Researcher: The target is an unannotated protein from an Actinomycetes bacterium, possibly just one domain of it. Its site combines strands with neighboring helices and loops, and the binder is an antibody Fv.

Target sequence: MDDSLVARVDLKADRKTRTLIVRSAHWEEQRPTDGVERLTAVVRDAAHWRGLENIVVEDWGDASRDLRRALG

Starting Fv: VH: EVQLVESGGGLVQPGGSLRLSCAASGFTVSLDLMHWVRQAPGKGLEWVASILAVIGTTSYADSVKGRFTISADTSKNTAYLQMNSLRAEDTAVYYCARGDDVTLYGGEYYSRIDYWGQGTLVTVSS VL: DIQMTQSPSSLSASVGDRVTITCRASQSISNYLAWYQQKPGKAPKLLIYSASTLQSGVPSRFSGSRSGTDFTLTISSLQPEDFATYYCQQIYSGVQTFGQGTKVEIK

Backbone model:
């Protein structure tokens, strides 16, 4: 994984609902210009690898709103 | 149900090699963060290595870097620890462990451990 | 590396006692701390994660809390099956460091 990722993301798989839950997302320091795009890609890849159909972003952390908006 | 069964432990002389296996059932090994954690007799827990095989990421404790290699075989749903250049201080029970809830930070993956195997004893002695 | 200092190293207690075990991190680790229980000859078992969240199936007499870099595991009323060694673990960054353990003994 790209070691330039500057966010901390907590991921939980809910296999009953086939959902990847982003429990929290935090920018660690200065958010890079393409930070939301990169974070969104990592989260989508994680859902894909685990065979999870849905992504839900919970409200914890200062990156969570941006991520939820970008995931649509 | 999730199960982890370690094997491959035994008695080996210093400088020798062993390969530990962790056969898993109830989940797909390559999709979760897998760990090896060891415990020397009468001592505490020491994290050794982790792998998230689907993306090929590994990490190691400094005490084993260059000597140990963690890997996984998706077709056998099995994780491995190849241990080379073994030393007396590597004597321990080796636990295979899983965490399916992960934290991603700095390009690295971290997890608590929600399932542990029963361990396999490695004894490094002349 | 983040050091996890656990105290006490051991304690003796009676069934029914309130037991408190402390872990101190050498730097901020937010709530990225887990507690494990290990009985002799057995693998560890997860009790608490995220500093205070109880793992499914763990009795409610176990609780965890955080104050800055100090983390506490509390057993509100010690039961015979709780005599064991307890470990904290940080999962914030780097080596996923364990504390050295706290052995809880009868009396």
């Amino acid at each position: 994984m790209d070691d330039s990722l500057v966010a901390r993301v907590d991921l939980k798989a809910d296999r009953k609902t086939r959902t990847l839950i982003v429990r929290s997302a935090h920018w660690e320091e200065q958010r890079p210009t393409d930070g939301v795009e990169r974070l969104t890609a990592v989260v989508r890849d994680a859902a894909h690898w685990r065979g999870l159909e849905n992504i839900v972003v919970e409200d914890w952390g200062d990156a969570s709103r941006d991520l939820r908006r970008a995931l649509g | 149900e999730v199960q982890l069964v370690e094997s491959g432990g035994g008695l080996v002389q210093p400088g020798g090699s062993l390969r530990l296996s962790c056969a898993a059932s109830g989940f797909t090994v390559s999709l979760d963060l897998m760990h090896w954690v060891r415990q020397a007799p009468g001592k505490g827990l020491e994290w050794v290595a982790s792998i998230l095989a689907v993306i090929g990421t590994t990490s190691y404790a400094d005490s084993v870097k260059g000597r140990f290699t963690i890997s996984a075989d998706t077709s056998k749903n099995t994780a491995y620890l190849q241990m080379n250049s073994l030393r007396a201080e590597d004597t321990a029970v080796y636990y295979c462990a899983r965490g399916d809830d992960v934290t991603l930070y700095g390009g690295e993956y971290y997890s608590r451990i929600d399932y542990w195997g029963q361990g396999t004893l490695v004894t490094v002695s002349s | 590396d983040i050091q996890m200092t656990q105290s006490p190293s051991s304690l003796s207690a009676s069934v029914g006692d309130r037991v408190t075990i402390t872990c101190r991190a050498s730097q901020s680790i937010s709530n990225y701390l887990a507690w494990y229980q290990q009985k002799p000859g057995k693998a560890p078992k997860l009790l608490i994660y995220s500093a205070s969240t109880l793992q499914s199936g763990v009795p409610s007499r176990f609780s965890g809390s955080r104050s800055g870099t100090d983390f506490t595991l509390t057993i509100s009323s010690l039961q015979p099956e709780d005599f064991a060694t307890y470990y904290c673990q940080q999962i914030y960054s780097g080596v996923q460091t364990f504390g050295q353990g706290t052995k809880v003994e009868i009396k």

How do the two meet?

Modeller: All structures and binding effects here are computed estimates, untested by experiment. With each chain numbered sequentially, CDR-H3 pairs its backbone with target strand residues V9 and L11. Two VL tyrosines lie against target R8, CDR-H2 covers target W49, and VH D32 forms salt bridges with target R15 and R50.

Researcher: What happens with VH L104->F and Y109->T?

Modeller: The candidate is predicted to bind worse. In the parent sequence, VH L104 nestles against target L5 and V42, while VH Y109 only grazes target W49. A rigid phenyl ring may fit less well than leucine, but the candidate cannot be placed reliably.

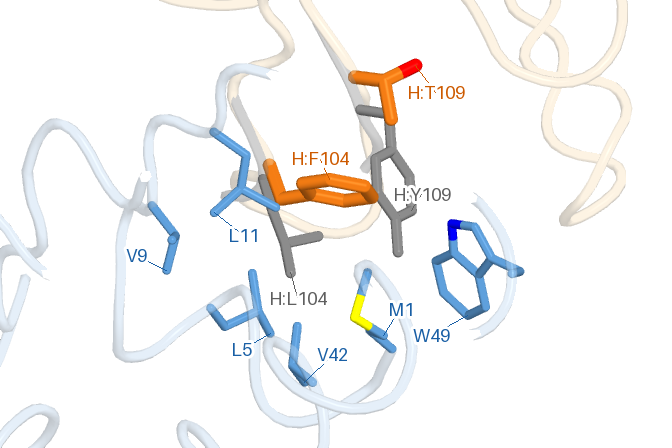
VH L104->F and Y109->T near target L5, V42 and W49, with old side chains gray, new ones orange and target residues blue. Each close-up shows one of several predicted models, with close polar atoms joined by dashes; the description keeps to bonds found in a majority of the models.

Researcher: And VH Y105->G with VL Y92->R?

Modeller: That pair is predicted to destabilize the complex greatly. Both tyrosines rest against target R8, and VH Y105 also meets target E28. The new arrangement is uncertain, but removing both rings and bringing positive charge near an arginine are plausible costs.

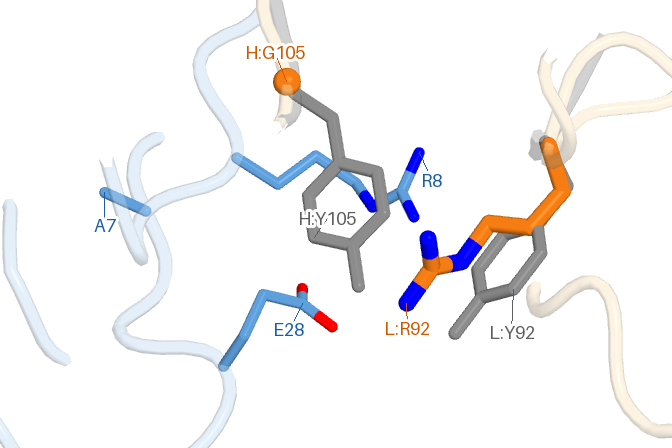
VL Y92->R and VH Y105->G, overlaid on the parent pose, with target A7, R8 and E28.

Researcher: What about VH I55->T with VL Y32->N?

Modeller: Predicted binding is far worse. VH I55 normally touches target W49, while VL Y32, in CDR-L1, lies against target R8 and D10 and hydrogen-bonds to the latter. Smaller polar residues probably cover these surfaces poorly, though no dependable pose shows it.

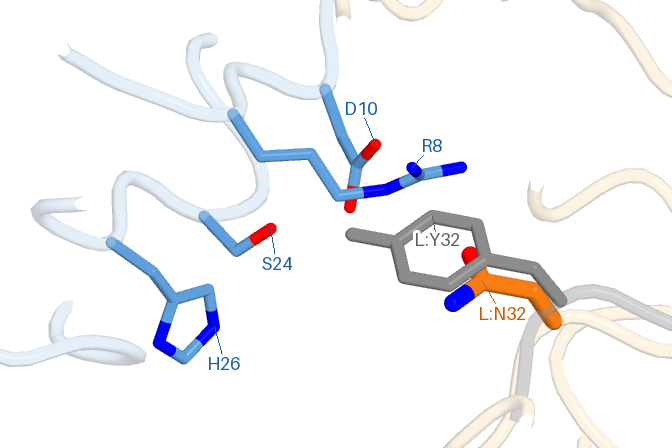
VL Y32->N beside target R8, D10, S24 and H26.

Researcher: How does VH D100->P fare with VL Y32->N and Y92->R?

Modeller: It is predicted to bind far worse. The parent's VH D100 backbone hydrogen-bonds to target R50. Proline could distort CDR-H3 just as target R8 loses both VL rings, although the resulting geometry is unresolved.

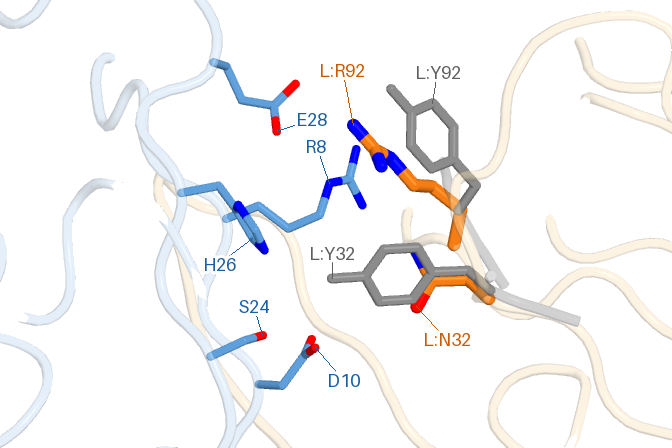
VL Y92->R and Y32->N, overlaid on the parent pose, with target R8, D10 and E28.

Researcher: What of VH D32->N with VL Y32->L and Y49->W?

Modeller: Together they are predicted to destabilize the complex severely. Asparagine lacks the charge that pairs VH D32 with target R15 and R50, and leucine lacks the hydroxyl VL Y32 offers target D10. Framework residue VL Y49 has no steady contact to lose. The new contacts are unclear.

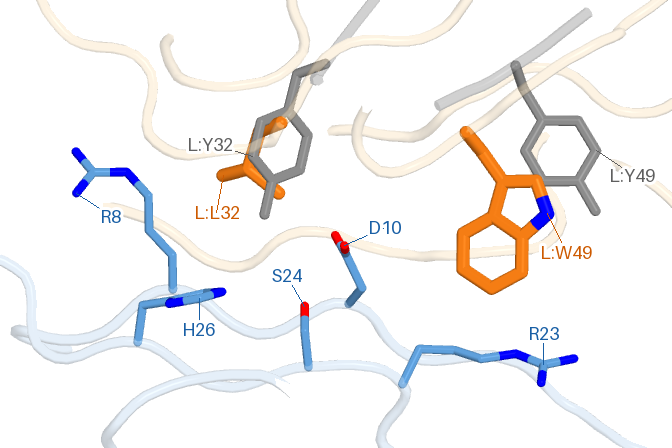
VL Y32->L and Y49->W with target R8, D10 and R23.

Researcher: And VH L104->D with VH Y105->E?

Modeller: This candidate is predicted to bind far worse, and its placement is doubtful. In the parent pose, one acid would face the nonpolar target L5 and V42 and the other would approach target E28, suggesting penalties for burial and repulsion.

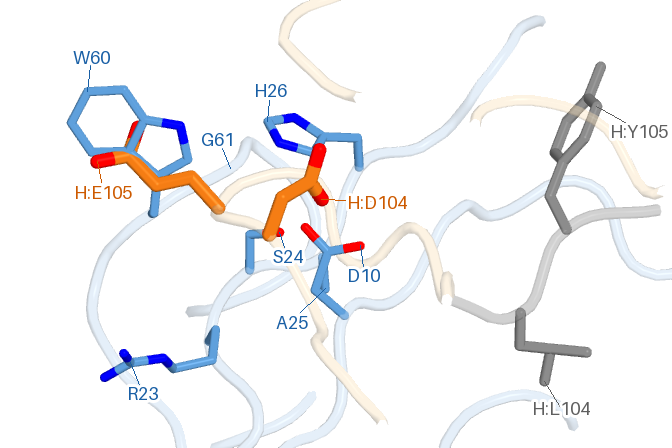
VH L104->D and Y105->E, overlaid on the parent pose, with target D10, R23, H26 and W60.

Researcher: Suppose VH I55->T and Y105->E come with VL Y32->S?

Modeller: A large destabilization is predicted. The original side chains cover target W49, R8, E28 and D10. Lost coverage is a likely cause, but with simultaneous changes and no trustworthy pose, the blame cannot be divided.

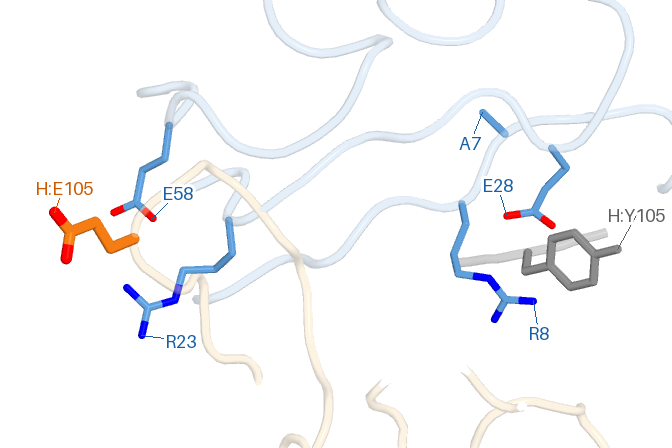
VH Y105->E, overlaid on the parent pose, with target A7, R8 and E28.

Researcher: What does VL Y32->L do alone?

Modeller: It is predicted to bind worse, so this tyrosine matters in its own right. Leucine's placement is uncertain, but it has neither a flat ring for target R8 nor a hydroxyl for target D10.

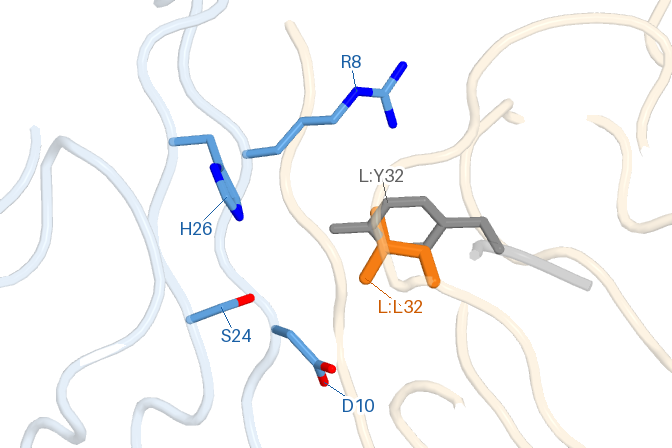
VL Y32->L beside target R8, D10, S24 and H26.

Researcher: What about VH T57->N with VH D101->E?

Modeller: These are predicted to stabilize the complex, and both enter the parent sequence. VH position 57 makes no lasting contact either way. The longer VH E101 still leans on target K12 but shifts its salt bridge to target R23, while VH D100 picks up target K12. That pairing may outweigh the glutamate's closeness to target D10 and VH L104's lost contact with target L5.

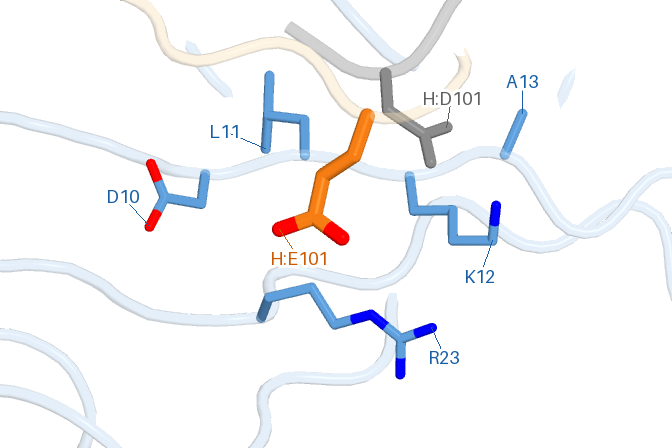
VH D101->E among target D10, K12 and R23.

Researcher: How about VH T103->S and L104->M with VL Y32->F?

Modeller: The candidate is predicted to bind worse. VH T103 and VL Y32 both touch target R8 and hydrogen-bond to target D10 in the parent, where VH L104 now meets target M1. Losing threonine's methyl or tyrosine's hydroxyl could hurt, as could methionine's flexibility, but the pose is too uncertain to tell.

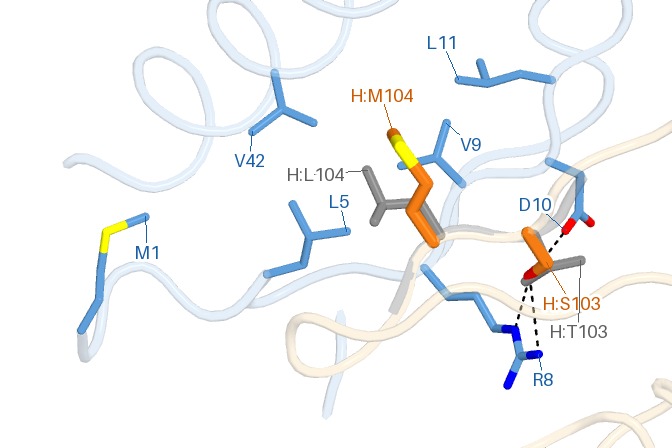
VH L104->M and T103->S with target M1, R8, D10 and V42.

Researcher: And VH D32->E with VH Y105->E?

Modeller: They are predicted to destabilize the complex. VH E32 keeps the salt bridges to target R15 and R50. VH E105 still touches target R8 and E28, but now sets acid beside acid, making it the likelier cause.

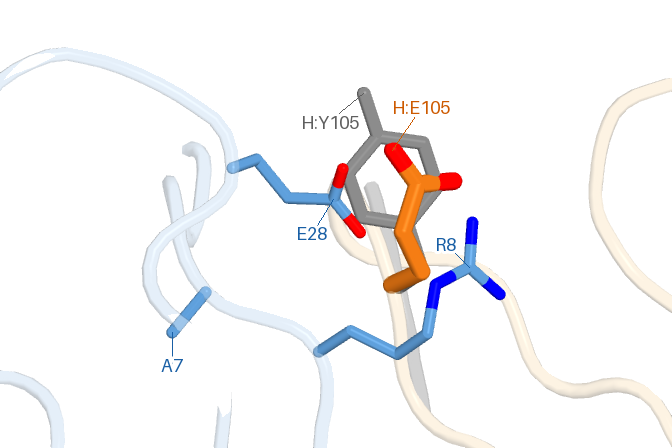
VH Y105->E near target A7, R8 and E28.

Researcher: What follows from VH L31->S and L104->I?

Modeller: This candidate is predicted to bind better and becomes the parent sequence. VH S31, in CDR-H1, keeps a backbone hydrogen bond to target R50 and adds a hydrogen bond to target R15. VH I104 preserves the strand pairing and trades target M1 for V9, L11 and V42, a hydrophobic patch its branching seems to suit. VH Y105 also reaches target V6. Either change could supply the gain.

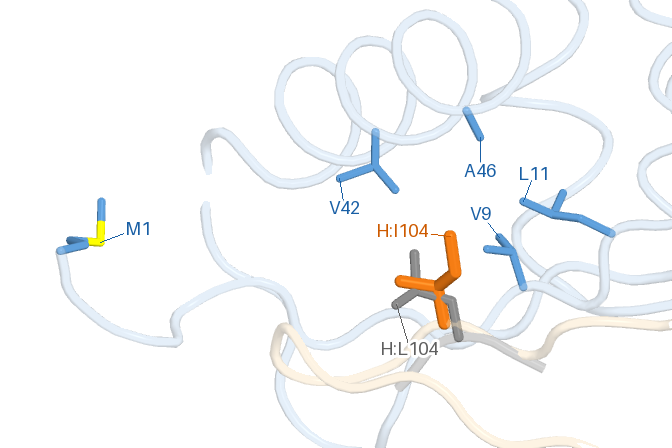
VH L104->I with target M1, V9, L11 and V42.

Researcher: What about VH S31->W with VL Y92->W?

Modeller: Binding is predicted to be far worse. VH W31 lies against target R50 but gives up the hydrogen bond to target R15. VL W92 stays on target R8 but loses the bond that tyrosine makes to target E28 in this parent. CDR-H3 also loses packing against target V6 and V9, and the added bulk apparently cannot compensate.

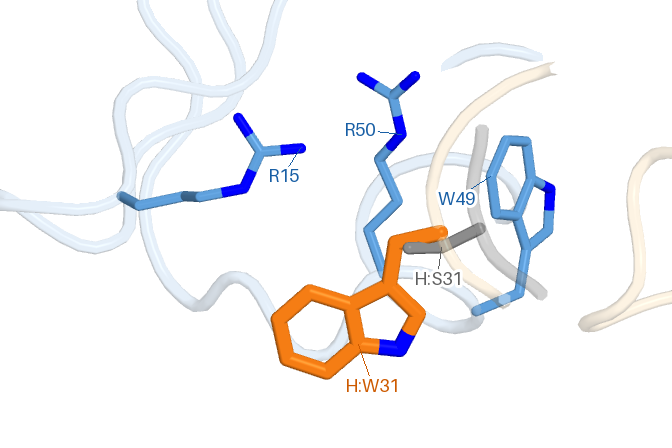
VH S31->W near target R15, W49 and R50.

Researcher: And VL Y32->W with VL Y92->F?

Modeller: That is predicted to destabilize the complex greatly. VL W32 reaches target H26 but loses the hydrogen bond to target D10. VL F92 retains only its backbone bond to target R8, losing its packing there and the bond to target E28. Despite new backbone bonds elsewhere, aromatic character alone seems insufficient.

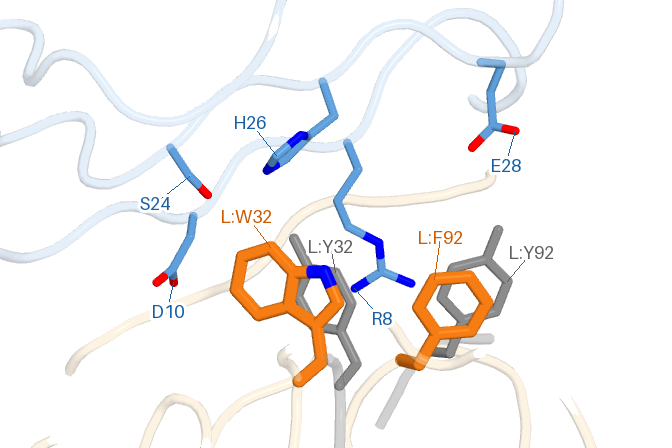
VL Y32->W and Y92->F with target R8, D10, H26 and E28.

Researcher: What does VH V102->I do?

Modeller: It is predicted to stabilize the complex and is carried forward. Backbone pairing with target L11 persists, and the extra carbon brings the side chain against target W49 and R50. That fuller fit probably explains the gain, even though VH Y105 slips off target V6.

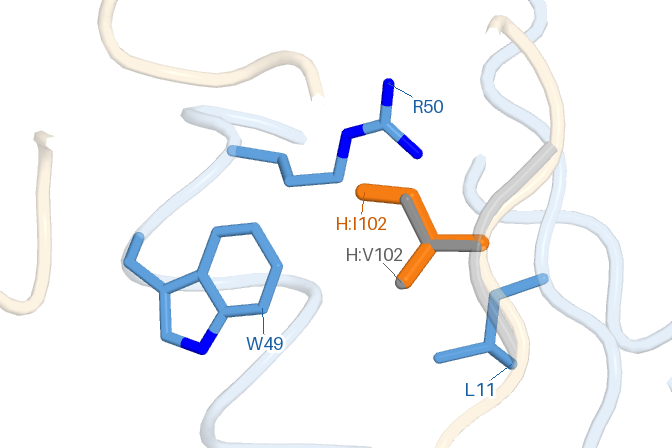
VH V102->I with target L11, W49 and R50.

Researcher: How do VH D100->G and G106->Y fare with VL Y32->K?

Modeller: The candidate is predicted to bind far worse. VH Y106 gains contacts with target V6 and E29, and VL K32 forms a salt bridge with target D10. However, the ring against target R8 and D10 is gone, as are VH D100's salt bridge to target K12 and VH I102's contact with target W49. Those losses appear to dominate.

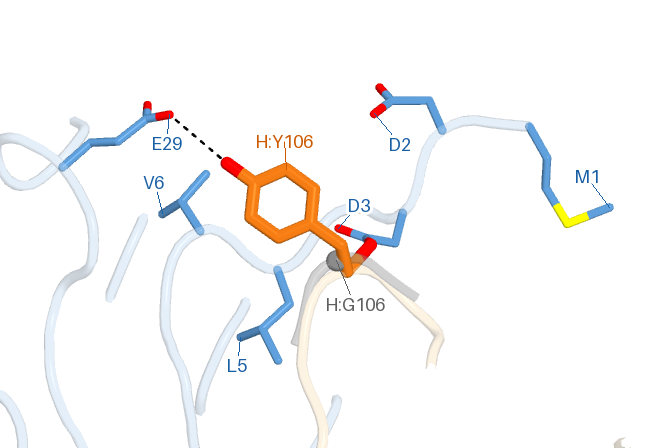
VH G106->Y near target L5, V6 and E29.

Researcher: What about VH N57->T, D100->N and S111->G?

Modeller: Better binding is predicted, and all three join the parent sequence, restoring the original VH T57. VH N100 exchanges the salt bridge to target K12 for packing on target A13 and a hydrogen bond to that residue's backbone, while its own backbone bonds to target R50. VH Y105 regains target V6, and VH Y110 hydrogen-bonds to target R8. VH positions 57 and 111 make no steady contact, though glycine might help the loop settle, so no single change earns the credit.

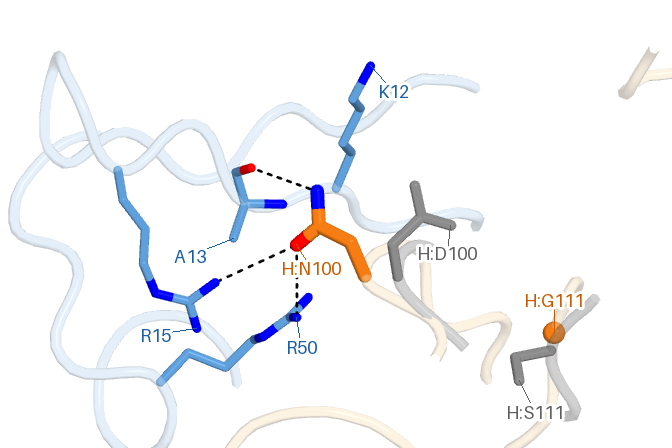
VH D100->N and S111->G with target K12, A13, R15 and R50.

Researcher: And VH D32->G, I55->L and Y105->F?

Modeller: They are predicted to destabilize the complex severely. Glycine cannot keep the salt bridges to target R15 and R50, which may be the main cost. The other changes reshape the side chain against target W49 and remove a hydroxyl from the ring covering target V6, A7, R8 and E28. No reliable structure separates these effects.

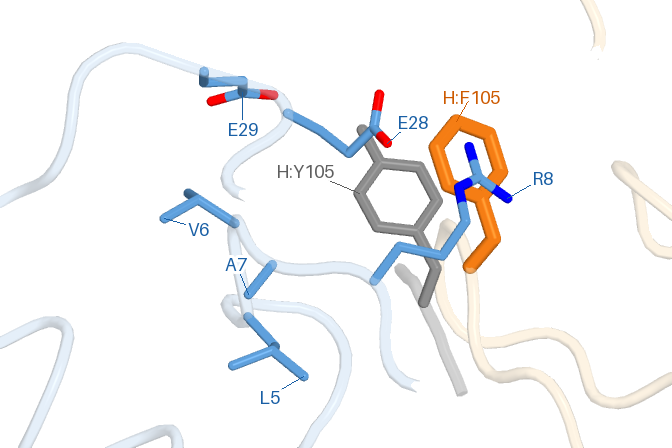
VH Y105->F, overlaid on the parent pose, with target V6, A7, R8 and E28.

Researcher: Which sequence comes out best overall?

Modeller: The one carrying VH L31->S, D100->N, D101->E, V102->I, L104->I and S111->G, with VL unchanged. It is predicted to bind far better than the start, and its interface is modelled with confidence.

Final Fv: VH: EVQLVESGGGLVQPGGSLRLSCAASGFTVSSDLMHWVRQAPGKGLEWVASILAVIGTTSYADSVKGRFTISADTSKNTAYLQMNSLRAEDTAVYYCARGNEITIYGGEYYGRIDYWGQGTLVTVSS VL: DIQMTQSPSSLSASVGDRVTITCRASQSISNYLAWYQQKPGKAPKLLIYSASTLQSGVPSRFSGSRSGTDFTLTISSLQPEDFATYYCQQIYSGVQTFGQGTKVEIK

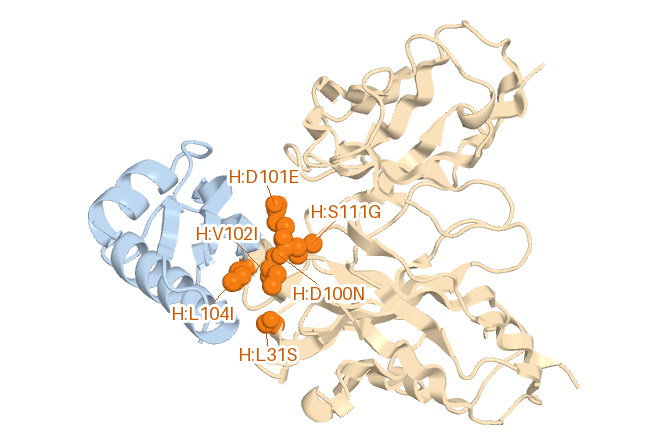
The whole final complex, with the target pale blue, the binder pale orange and side chains that differ from the start as orange spheres.

Researcher: So what does this target want from a binder?

Modeller: The predictions favor a CDR-H3 backbone paired with target V9 and L11, with isoleucines at VH 102 and 104 reaching target W49 and V42, respectively. Aliphatic VH L52, V54 and I55 also cover target W49. Around target R8, they favor tyrosines at VH 105, VL 32 and VL 92, with VL Y32 and VH T103 offering hydroxyls to target D10. Elsewhere, they favor an acid at VH 32 for target R15 and R50, glutamate at VH 101 for target R23, and small hydrogen-bonding residues at VH 31 and 100.

They disfavor acids at VH 104 and 105, removing the charge at VH 32, and replacing the tyrosines around target R8, even with other aromatics. Only VH V102->I and VL Y32->L are assessed alone, so the other preferences are inferences from combined changes.